Researcher: The surface this antibody fragment covers is a patch of strands and adjoining loops on a Big-1 domain-containing protein from an Actinomycetes bacterium.

The target sequence is: MLELLVALTLPFKAILHAPTHTPHVNTPWPISIRVTDRTGHPIRARLTMRLLLGGVPVGKVDNGRVYTFTGTWRERKGEEITFPAEGRGHRLTFEALVTARGRTVKLNYWVQPR

The starting VH and VL are: VH: QVQLVQSGAEVKKPGSSVKVSCKASGYSEDYLAIHWVRQAPGQGLEWMGWIAPGFDKTQYNEKFKGRVTITADKSTSTAYMELSSLRSEDTAVYYCARLPDDGDYWGQGTTVTVSS VL: DIQMTQSPSSLSASVGDRVTITCKASQNILIFVAWYQQKPGKAPKSLISSGSNLQSGVPSRFSGSGSGTDFTLTISSLQPEDFATYFCQQSESVSATFGQGTKVEIK

Predicted starting complex, target first:
């Protein structure tokens, strides 16, 4: 019981906000990611993002760049994620990997471009 | 809750072909790729390829390209791996798997023995 | 085609020891490494994904670290049930590539 509770308890909270599961292809898809300790205070985090198809990595966001930030990460205007036309109609997974306090969490979000 | 159940062991002669099946039971609307990985006796894991049935998309390890064909039947939630022109060094346990995922599952393995 | 090189190929250790297994990638794979445990006659079992993401039901004595090309699996206090072979796997590209494995023997 104690081992299970420890395994389920992360030392931080991470939240992805995305505008839609069905973005139009080649259209900006602005997201944000907020990372806090368990009491809601912003903490330092690292972020990398990619696209999966059937769990297989098929694309990198920003060429695999790792972002370092405190609290909330937002895309800069003009640098938002877009989905290419070959993805239209296919269920993709947007995967954000957030590392804080020595632990990594996946924030997976399905996307079906149209 | 998702299980990958593979077909039974095979004994084959050199030059023949083998077709191994991998049925996903339970959760059937999964677009996740099914990988094929083999392990020769006393050796490590060797990736052969994957299929993403919902996207009609495959990828092969170039080592096996030309000898391996990976297919799927979405109506039965079953993936297949066929290896042709068998040689003795193809003797191995063949696994189907979902890689890498929090819910990753491996089939129980299918032993293929290639001998004269 | 990304190559994964594990070391050591085998090791012997006592219950309670700290065990460290390393894996080197032939190119930068960021944090995209997975670790598996395989016991004789069984299919591999996922322990860690994406460098340090501990899988459900895996004891907390297992941990993963590293980024870029150098990755480490650590067992903080070896237990009798940890006798197994351990594999790393890169998950950065469309191909999956495994290390050759590390056999852990308990004295």
């Amino acid at each position: 019981m104690l081992e299970l509770l420890v395994a389920l308890t992360l030392p931080f909270k991470a939240i992805l906000h995305a505008p839609t599961h069905t973005p139009h292809v080649n259209t900006p898809w602005p997201i944000s990611i907020r990372v806090t300790d368990r009491t809601g205070h912003p903490i330092r985090a690292r972020l990398t993002m990619r696209l999966l198809l059937g769990g297989v990595p098929v694309g990198k966001v920003d060429n695999g760049r790792v972002y370092t930030f405190t609290g909330t990460w937002r895309e800069r205007k003009g640098e938002e994620i877009t989905f290419p036309a070959e993805g239209r109609g296919h269920r993709l997974t947007f995967e954000a990997l957030v590392t804080a306090r020595g632990r990594t969490v996946k924030l997976n979000y399905w996307v079906q471009p149209r | 809750q998702v299980q990958l159940v593979q077909s039974g062991a095979e004994v084959k002669k050199p030059g023949s072909s083998v077709k191994v099946s991998c049925k996903a039971s339970g959760y059937s609307e999964d677009y996740l790729a099914i990988h094929w990985v083999r392990q020769a006796p006393g050796q490590g894991l060797e990736w052969m390829g994957w299929i993403a049935p919902g996207f009609d998309k495959t990828q092969y390890n170039e080592k096996f390209k030309g000898r391996v064909t990976i297919t799927a039947d979405k109506s039965t939630s079953t993936a297949y791996m066929e290896l042709s022109s068998l040689r003795s060094e193809d003797t191995a346990v063949y696994y189907c798997a979902r890689l890498p995922d929090d819910g990753d599952y491996w089939g129980q393995g299918t032993t293929v023995t290639v001998s004269s | 085609d990304i190559q994964m090189t594990q070391s050591p190929s085998s090791l012997s250790a006592s219950v309670g020891d700290r065990v460290t297994i390393t894996c080197k990638a032939s190119q930068n794979i960021l944090i995209f490494v997975a670790w598996y445990q395989q016991k004789p006659g069984k299919a591999p079992k996922s322990l860690i994904s994406s460098g340090s993401n501990l899988q459900s039901g895996v004891p907390s004595r297992f941990s993963g670290s590293g980024s870029g090309t150098d990755f480490t699996l650590t067992i903080s206090s070896l237990q009798p049930e940890d006798f197994a072979t351990y594999f790393c796997q890169q998950s950065e590209s469309v191909s999956a590539t495994f290390g050759q494995g590390t056999k852990v023997e308990i004295k």

What is that surface like?

Modeller: It mixes hydrophobic side chains and glycines with charged and polar residues. Every structure here is a prediction, and each binding outcome is computed from the modelled interface rather than measured. Numbering is sequential along each chain. Binder residues carry VH or VL, and unmarked residues are the target's.

Researcher: The first candidate combines VL I31L and VL S49F. How does it compare with the start?

Modeller: Predicted affinity falls. One substitution moves a side-chain branch in CDR-L1, and the other adds a ring to the framework. Neither this candidate nor the start docks reliably, so contacts cannot explain the difference.

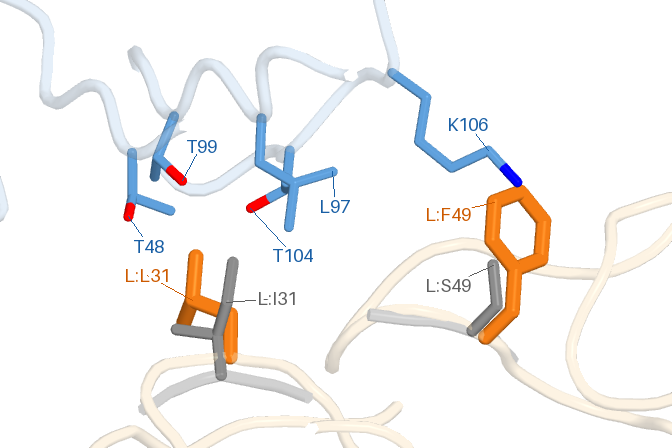
VL I31L and VL S49F near Leu97, Thr104 and Lys106, with old side chains gray, new ones orange and target residues blue. Each close-up shows one of several predicted models, with close polar atoms joined by dashes; the discussion ignores those that don't recur across predictions.

Researcher: What about VH A33L with VH L99V?

Modeller: This pair also lowers predicted affinity. It enlarges a side chain in CDR-H1 and shortens one in CDR-H3, but the placement stays uncertain and the cause is unclear.

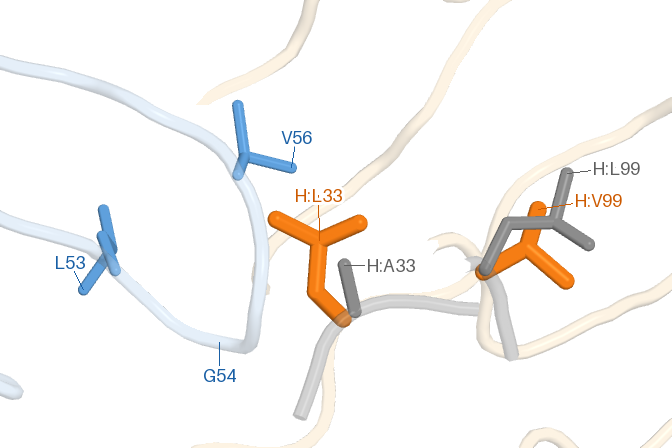
VH A33L and VH L99V, shown with Leu53, Gly54 and Val56.

Researcher: And VL E92W alone?

Modeller: Predicted affinity falls below that of the start. CDR-L3 trades a negative charge for a bulky ring, though without a dependable pose I cannot say which matters. The start remains the running best.

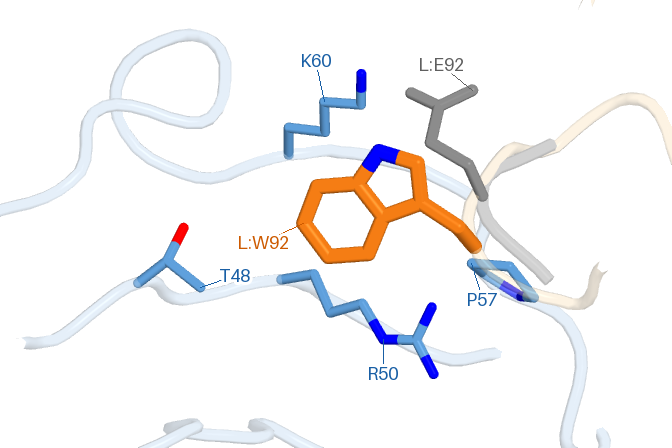
VL E92W beside Arg50, Pro57 and Lys60.

Researcher: Next come VH L32Y and VL F32Y together.

Modeller: Predicted affinity rises, and a credible pose appears. VL Tyr32 in CDR-L1 lies against Arg50 and Leu97, while VH Tyr32 in CDR-H1 only grazes Gly54. Tyrosine plausibly suits a mixed patch, with a ring for the leucine and the arginine's flat face, and a hydroxyl for polar surroundings. This candidate cannot divide the credit, and both substitutions enter the new running best.

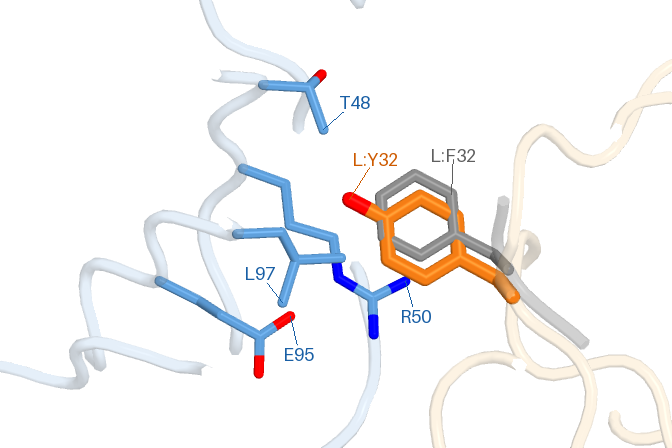
VL F32Y with Arg50, Glu95 and Leu97.

Researcher: On that background, what do VH A33V and VH W50L do?

Modeller: Predicted affinity holds about level. VH Ala33 forms a backbone-to-backbone hydrogen bond with Gly54, whereas the valine rests against Leu53 and Val56. In CDR-H2, the tryptophan's packing on Val56 dwindles to a light touch with leucine.

The pose also moves. VH Asp101 gains a salt bridge to Lys106, VH Asp102 meets Gly54 and VL Leu30 meets Leu97, but VH Tyr31 leaves Arg91. Gains and losses may cancel, and the running best is unchanged.

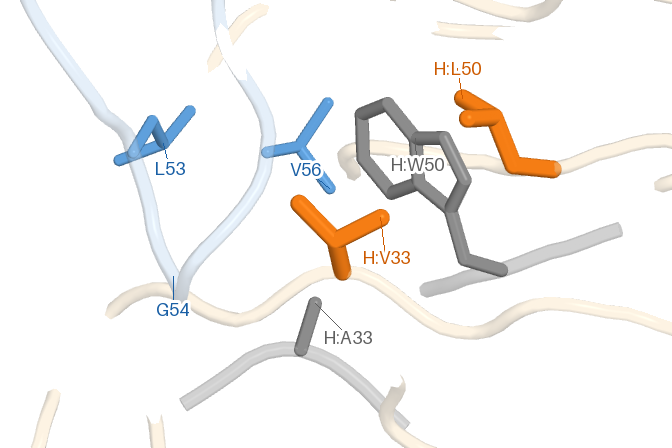
VH A33V and VH W50L near Leu53, Gly54 and Val56.

Researcher: How about VH A52K with VL E92V?

Modeller: Predicted affinity falls steeply. In the running best, VH Ala52 in CDR-H2 sits against Leu53, and VL Glu92 forms a salt bridge with Lys60. The candidate puts a long, charged side chain at a hydrophobic contact and removes the lysine's partner. Either could explain why it no longer docks convincingly.

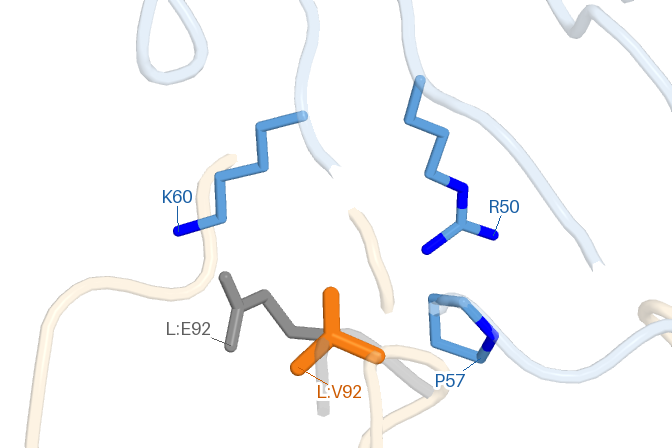
VL E92V near Arg50, Pro57 and Lys60, with the variant laid onto the earlier design's pose.

Researcher: Suppose the substitutions are VH A33H and VL Y32F.

Modeller: There is a large fall in predicted affinity, and the pose becomes unreliable. Histidine may crowd the close backbone approach of VH Ala33 to Gly54. Phenylalanine keeps the ring that lies on Arg50 and Leu97 but lacks the hydroxyl. Their effects cannot be separated here.

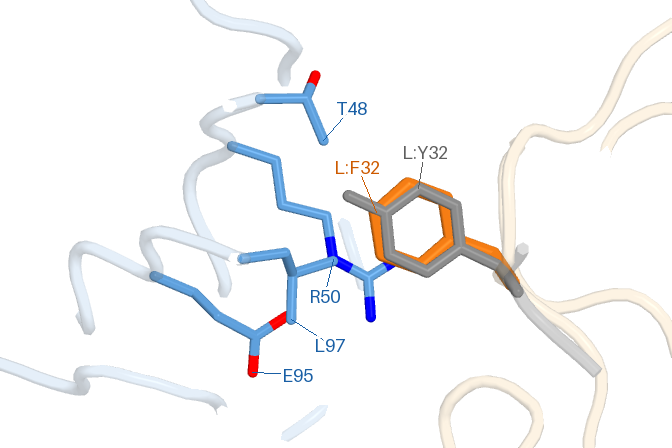
VL Y32F alongside Arg50, Glu95 and Leu97.

Researcher: What does VL Y32I do by itself?

Modeller: It lowers predicted affinity. The tyrosine's packing on Arg50 and Leu97 gives way to an uncertain placement. Since this is the only substitution, I infer that hydrophobicity alone is not enough here, and that the ring, the hydroxyl or both contribute.

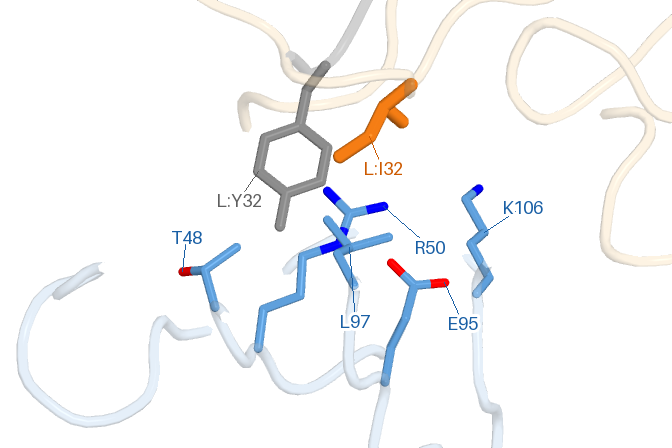
VL Y32I with Arg50, Glu95, Leu97 and Lys106.

Researcher: And VL Y32F paired with VL E92K?

Modeller: Predicted affinity falls sharply, with no trustworthy pose. Lysine replaces the acid that pairs with Lys60, which could turn attraction into repulsion. The ring over Arg50 and Leu97 loses its hydroxyl too, so charge reversal cannot take all the blame.

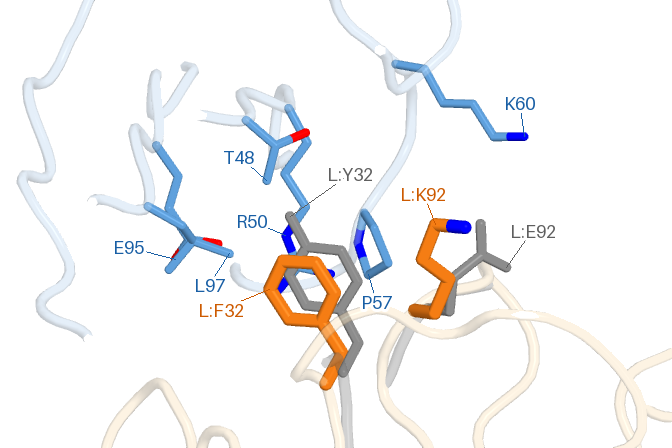
VL Y32F and VL E92K near Arg50, Lys60, Glu95 and Leu97.

Researcher: Turning to CDR-H3, what happens with VH L99N?

Modeller: Predicted affinity is essentially unchanged. The leucine merely brushes Gly55, and asparagine makes no lasting contact. There seems to be little direct interaction to lose, and the running best keeps its leucine.

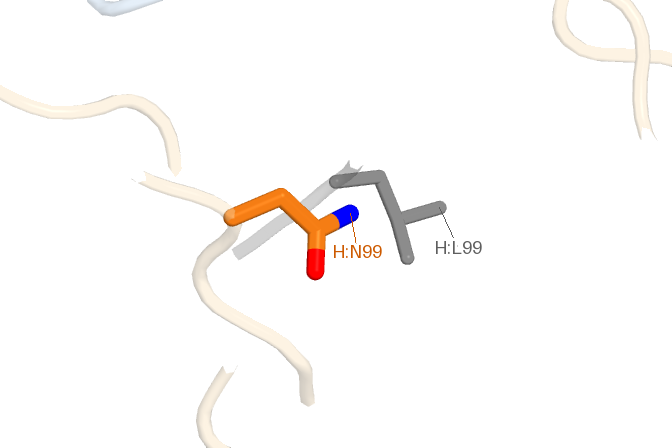
VH L99N, with no target residue close enough to be drawn.

Researcher: What about VH A33N alone?

Modeller: Predicted affinity falls, and the docking turns doubtful. The alanine's hydrogen bond to Gly54 uses backbone atoms, which asparagine also has, so the side chain presumably interferes. A polar amide may sit poorly beside Leu53 and Val56, where valine is accommodated in the candidate with VH W50L.

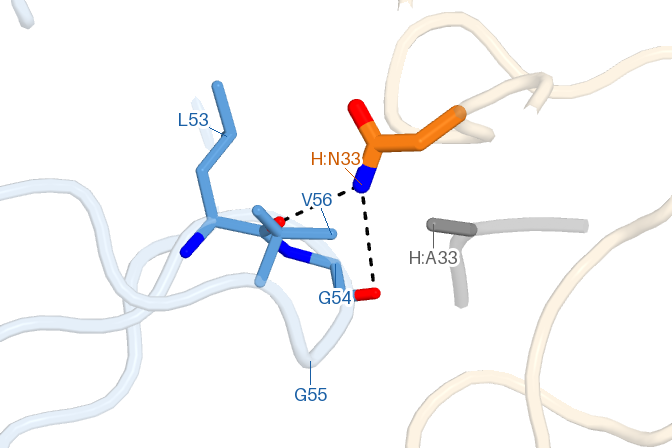
VH A33N next to Leu53, Gly54, Gly55 and Val56.

Researcher: How does VL I31Y fare?

Modeller: It leaves predicted affinity about where it is. Both isoleucine and tyrosine contact Leu97, and VL Ser52 picks up a hydrogen bond to Thr104. The site appears to have room for a ring without rewarding it, so the isoleucine stays.

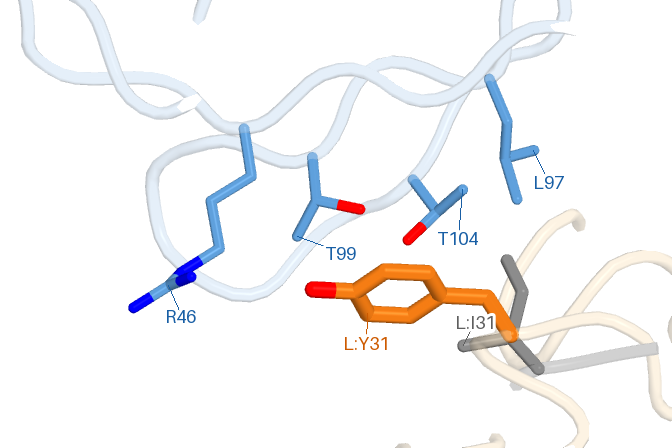
VL I31Y near Leu97, Thr99 and Thr104.

Researcher: The next candidate carries VH P100A.

Modeller: Predicted affinity rises substantially. Neither proline nor alanine holds a steady contact from this CDR-H3 position, and the gains lie elsewhere. Neighbouring VH Asp101 forms a salt bridge with Lys106, VH Ala33 packs against Val56, and VH Lys57 against Val58.

Proline restricts the backbone, so removing it may let the loop settle differently and bring the aspartate to its partner. This becomes the running best, keeping both added tyrosines.

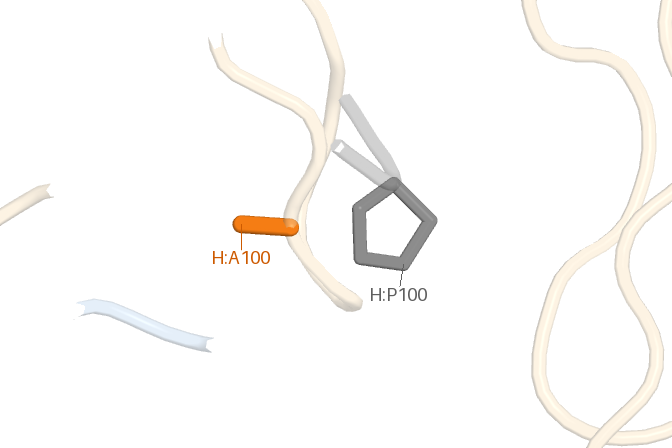
VH P100A, with the old binder laid onto the new pose and no target residue close enough to be drawn.

Researcher: From there, what do VH Y32I and VL S93V give?

Modeller: A large fall in predicted affinity. Isoleucine loses the tyrosine's faint contact with Gly54, while valine in CDR-L3 skims Pro57 just as serine does. Further off, VH Ala33 loses its backbone hydrogen bond to Gly54 and VH Lys57 leaves Val58.

VL Glu92 gains a backbone hydrogen bond to Arg50 and VL Val94 reaches Val56, apparently without compensating. The substituted residues may matter more for shaping their loops than for touching the target.

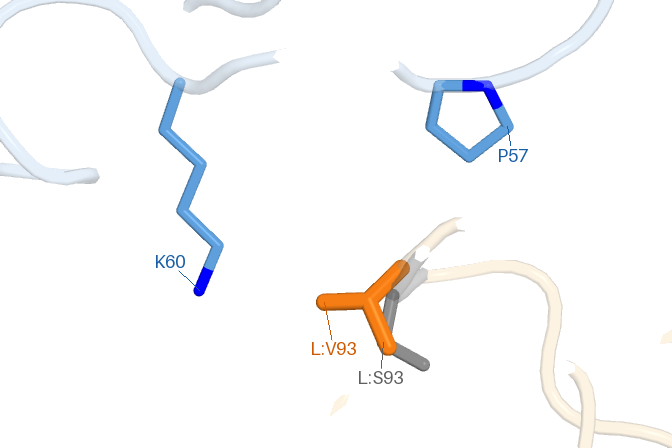
VL S93V with Pro57 and Lys60.

Researcher: And VH Y31D with VL S91N?

Modeller: Predicted affinity shows no clear change. In CDR-H1, the tyrosine's packing on Arg91 is replaced by a glancing contact between aspartate and Gly54. In CDR-L3, VL Asn91 retains the serine's backbone hydrogen bond to Arg50, and elsewhere VH Gly54 gains one to His90. The Arg91 contact looks replaceable, but neither substitution is carried forward.

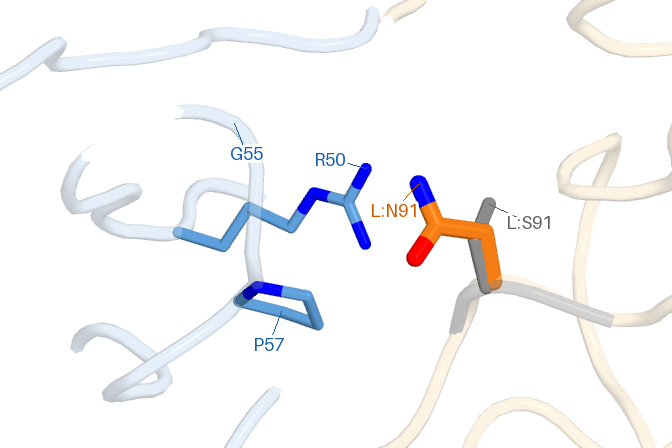
VL S91N near Arg50, Gly55 and Pro57.

Researcher: What is the outcome for VH L99G?

Modeller: Predicted affinity falls a long way. The leucine's marginal contact with Gly55 disappears, and the binder shifts. VH Ala33 leaves Val56, VH Lys57 leaves Val58, and VL Leu30 leaves Leu97. Instead, VL Ser50 lies against Leu97, VL Glu92 against Lys60, and VL Val94 against Val56.

Asparagine loses the same Gly55 contact without cost, although on the earlier background. I therefore suspect that glycine loosens CDR-H3 or removes bulk that supports it.

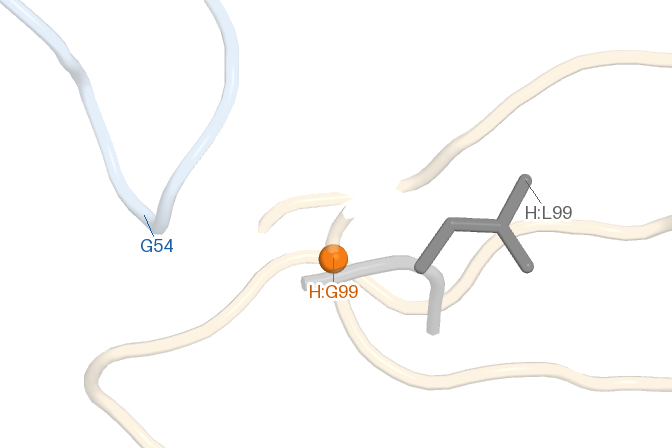
VH L99G with Gly54 of the target.

Researcher: What about VL I31M with VL E92F?

Modeller: That pair brings a steep fall in predicted affinity. In the running best, VL Ile31 spans Leu97, Thr104 and Lys106, but methionine keeps only Leu97. Phenylalanine gives up the Lys60 salt bridge for slight contacts with Arg50, Pro57 and Lys60.

VH Tyr32 presses closer to Gly54, yet VH Ala33, VH Lys57 and VL Leu30 lose their packing on Val56, Val58 and Leu97, respectively. The missing charge pair is a plausible cause, though methionine may contribute.

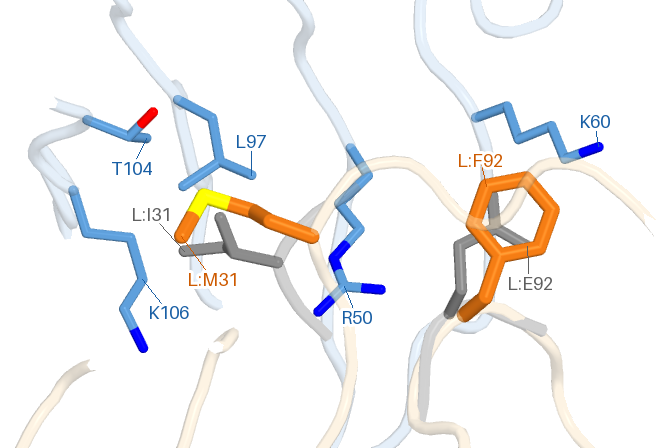
VL I31M and VL E92F near Arg50, Lys60, Leu97, Thr104 and Lys106.

Researcher: Which design is best overall?

Modeller: The one carrying VH L32Y, VH P100A and VL F32Y. Its predicted affinity is far above that of the start, although confidence in its interface is only moderate.

Its sequence is: VH: QVQLVQSGAEVKKPGSSVKVSCKASGYSEDYYAIHWVRQAPGQGLEWMGWIAPGFDKTQYNEKFKGRVTITADKSTSTAYMELSSLRSEDTAVYYCARLADDGDYWGQGTTVTVSS VL: DIQMTQSPSSLSASVGDRVTITCKASQNILIYVAWYQQKPGKAPKSLISSGSNLQSGVPSRFSGSGSGTDFTLTISSLQPEDFATYFCQQSESVSATFGQGTKVEIK

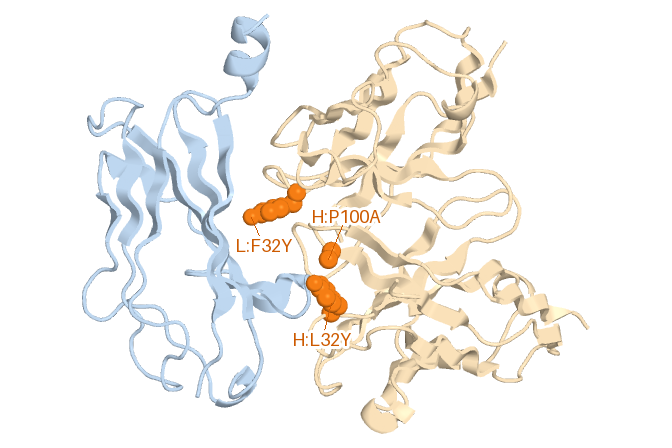
The whole final complex, with the target pale blue, the binder pale orange and side chains that differ from the start as orange spheres.

Researcher: So what does this target want from a binder?

Modeller: The predictions favor close, largely nonpolar packing over Leu53, Gly54, Val56 and Val58. VH Ala33, VH Trp50, VH Ala52, VH Pro53 and VH Lys57 cover that stretch, with the backbone of VH Ala33 bonded to Gly54. Around Leu97 they favor the hydrophobic VL Leu30 and VL Ile31, together with VL Tyr32, which also lies on Arg50 and hydrogen-bonds to Glu95.

The target's lysines are matched by acids, VL Glu92 for Lys60 and VH Asp101 for Lys106. Hydrogen bonds also join VL Ser50 to Lys106, VL Ser91 to Arg50 and VH Asp56 to His90. Behind these contacts, the predictions prefer alanine to proline at VH position 100.

They argue against glycine at VH position 99, asparagine at VH position 33 and isoleucine at VL position 32. Replacing VL Glu92 or VH Tyr32, or putting lysine at VH position 52, also looks unfavorable, though that evidence comes mostly from paired substitutions.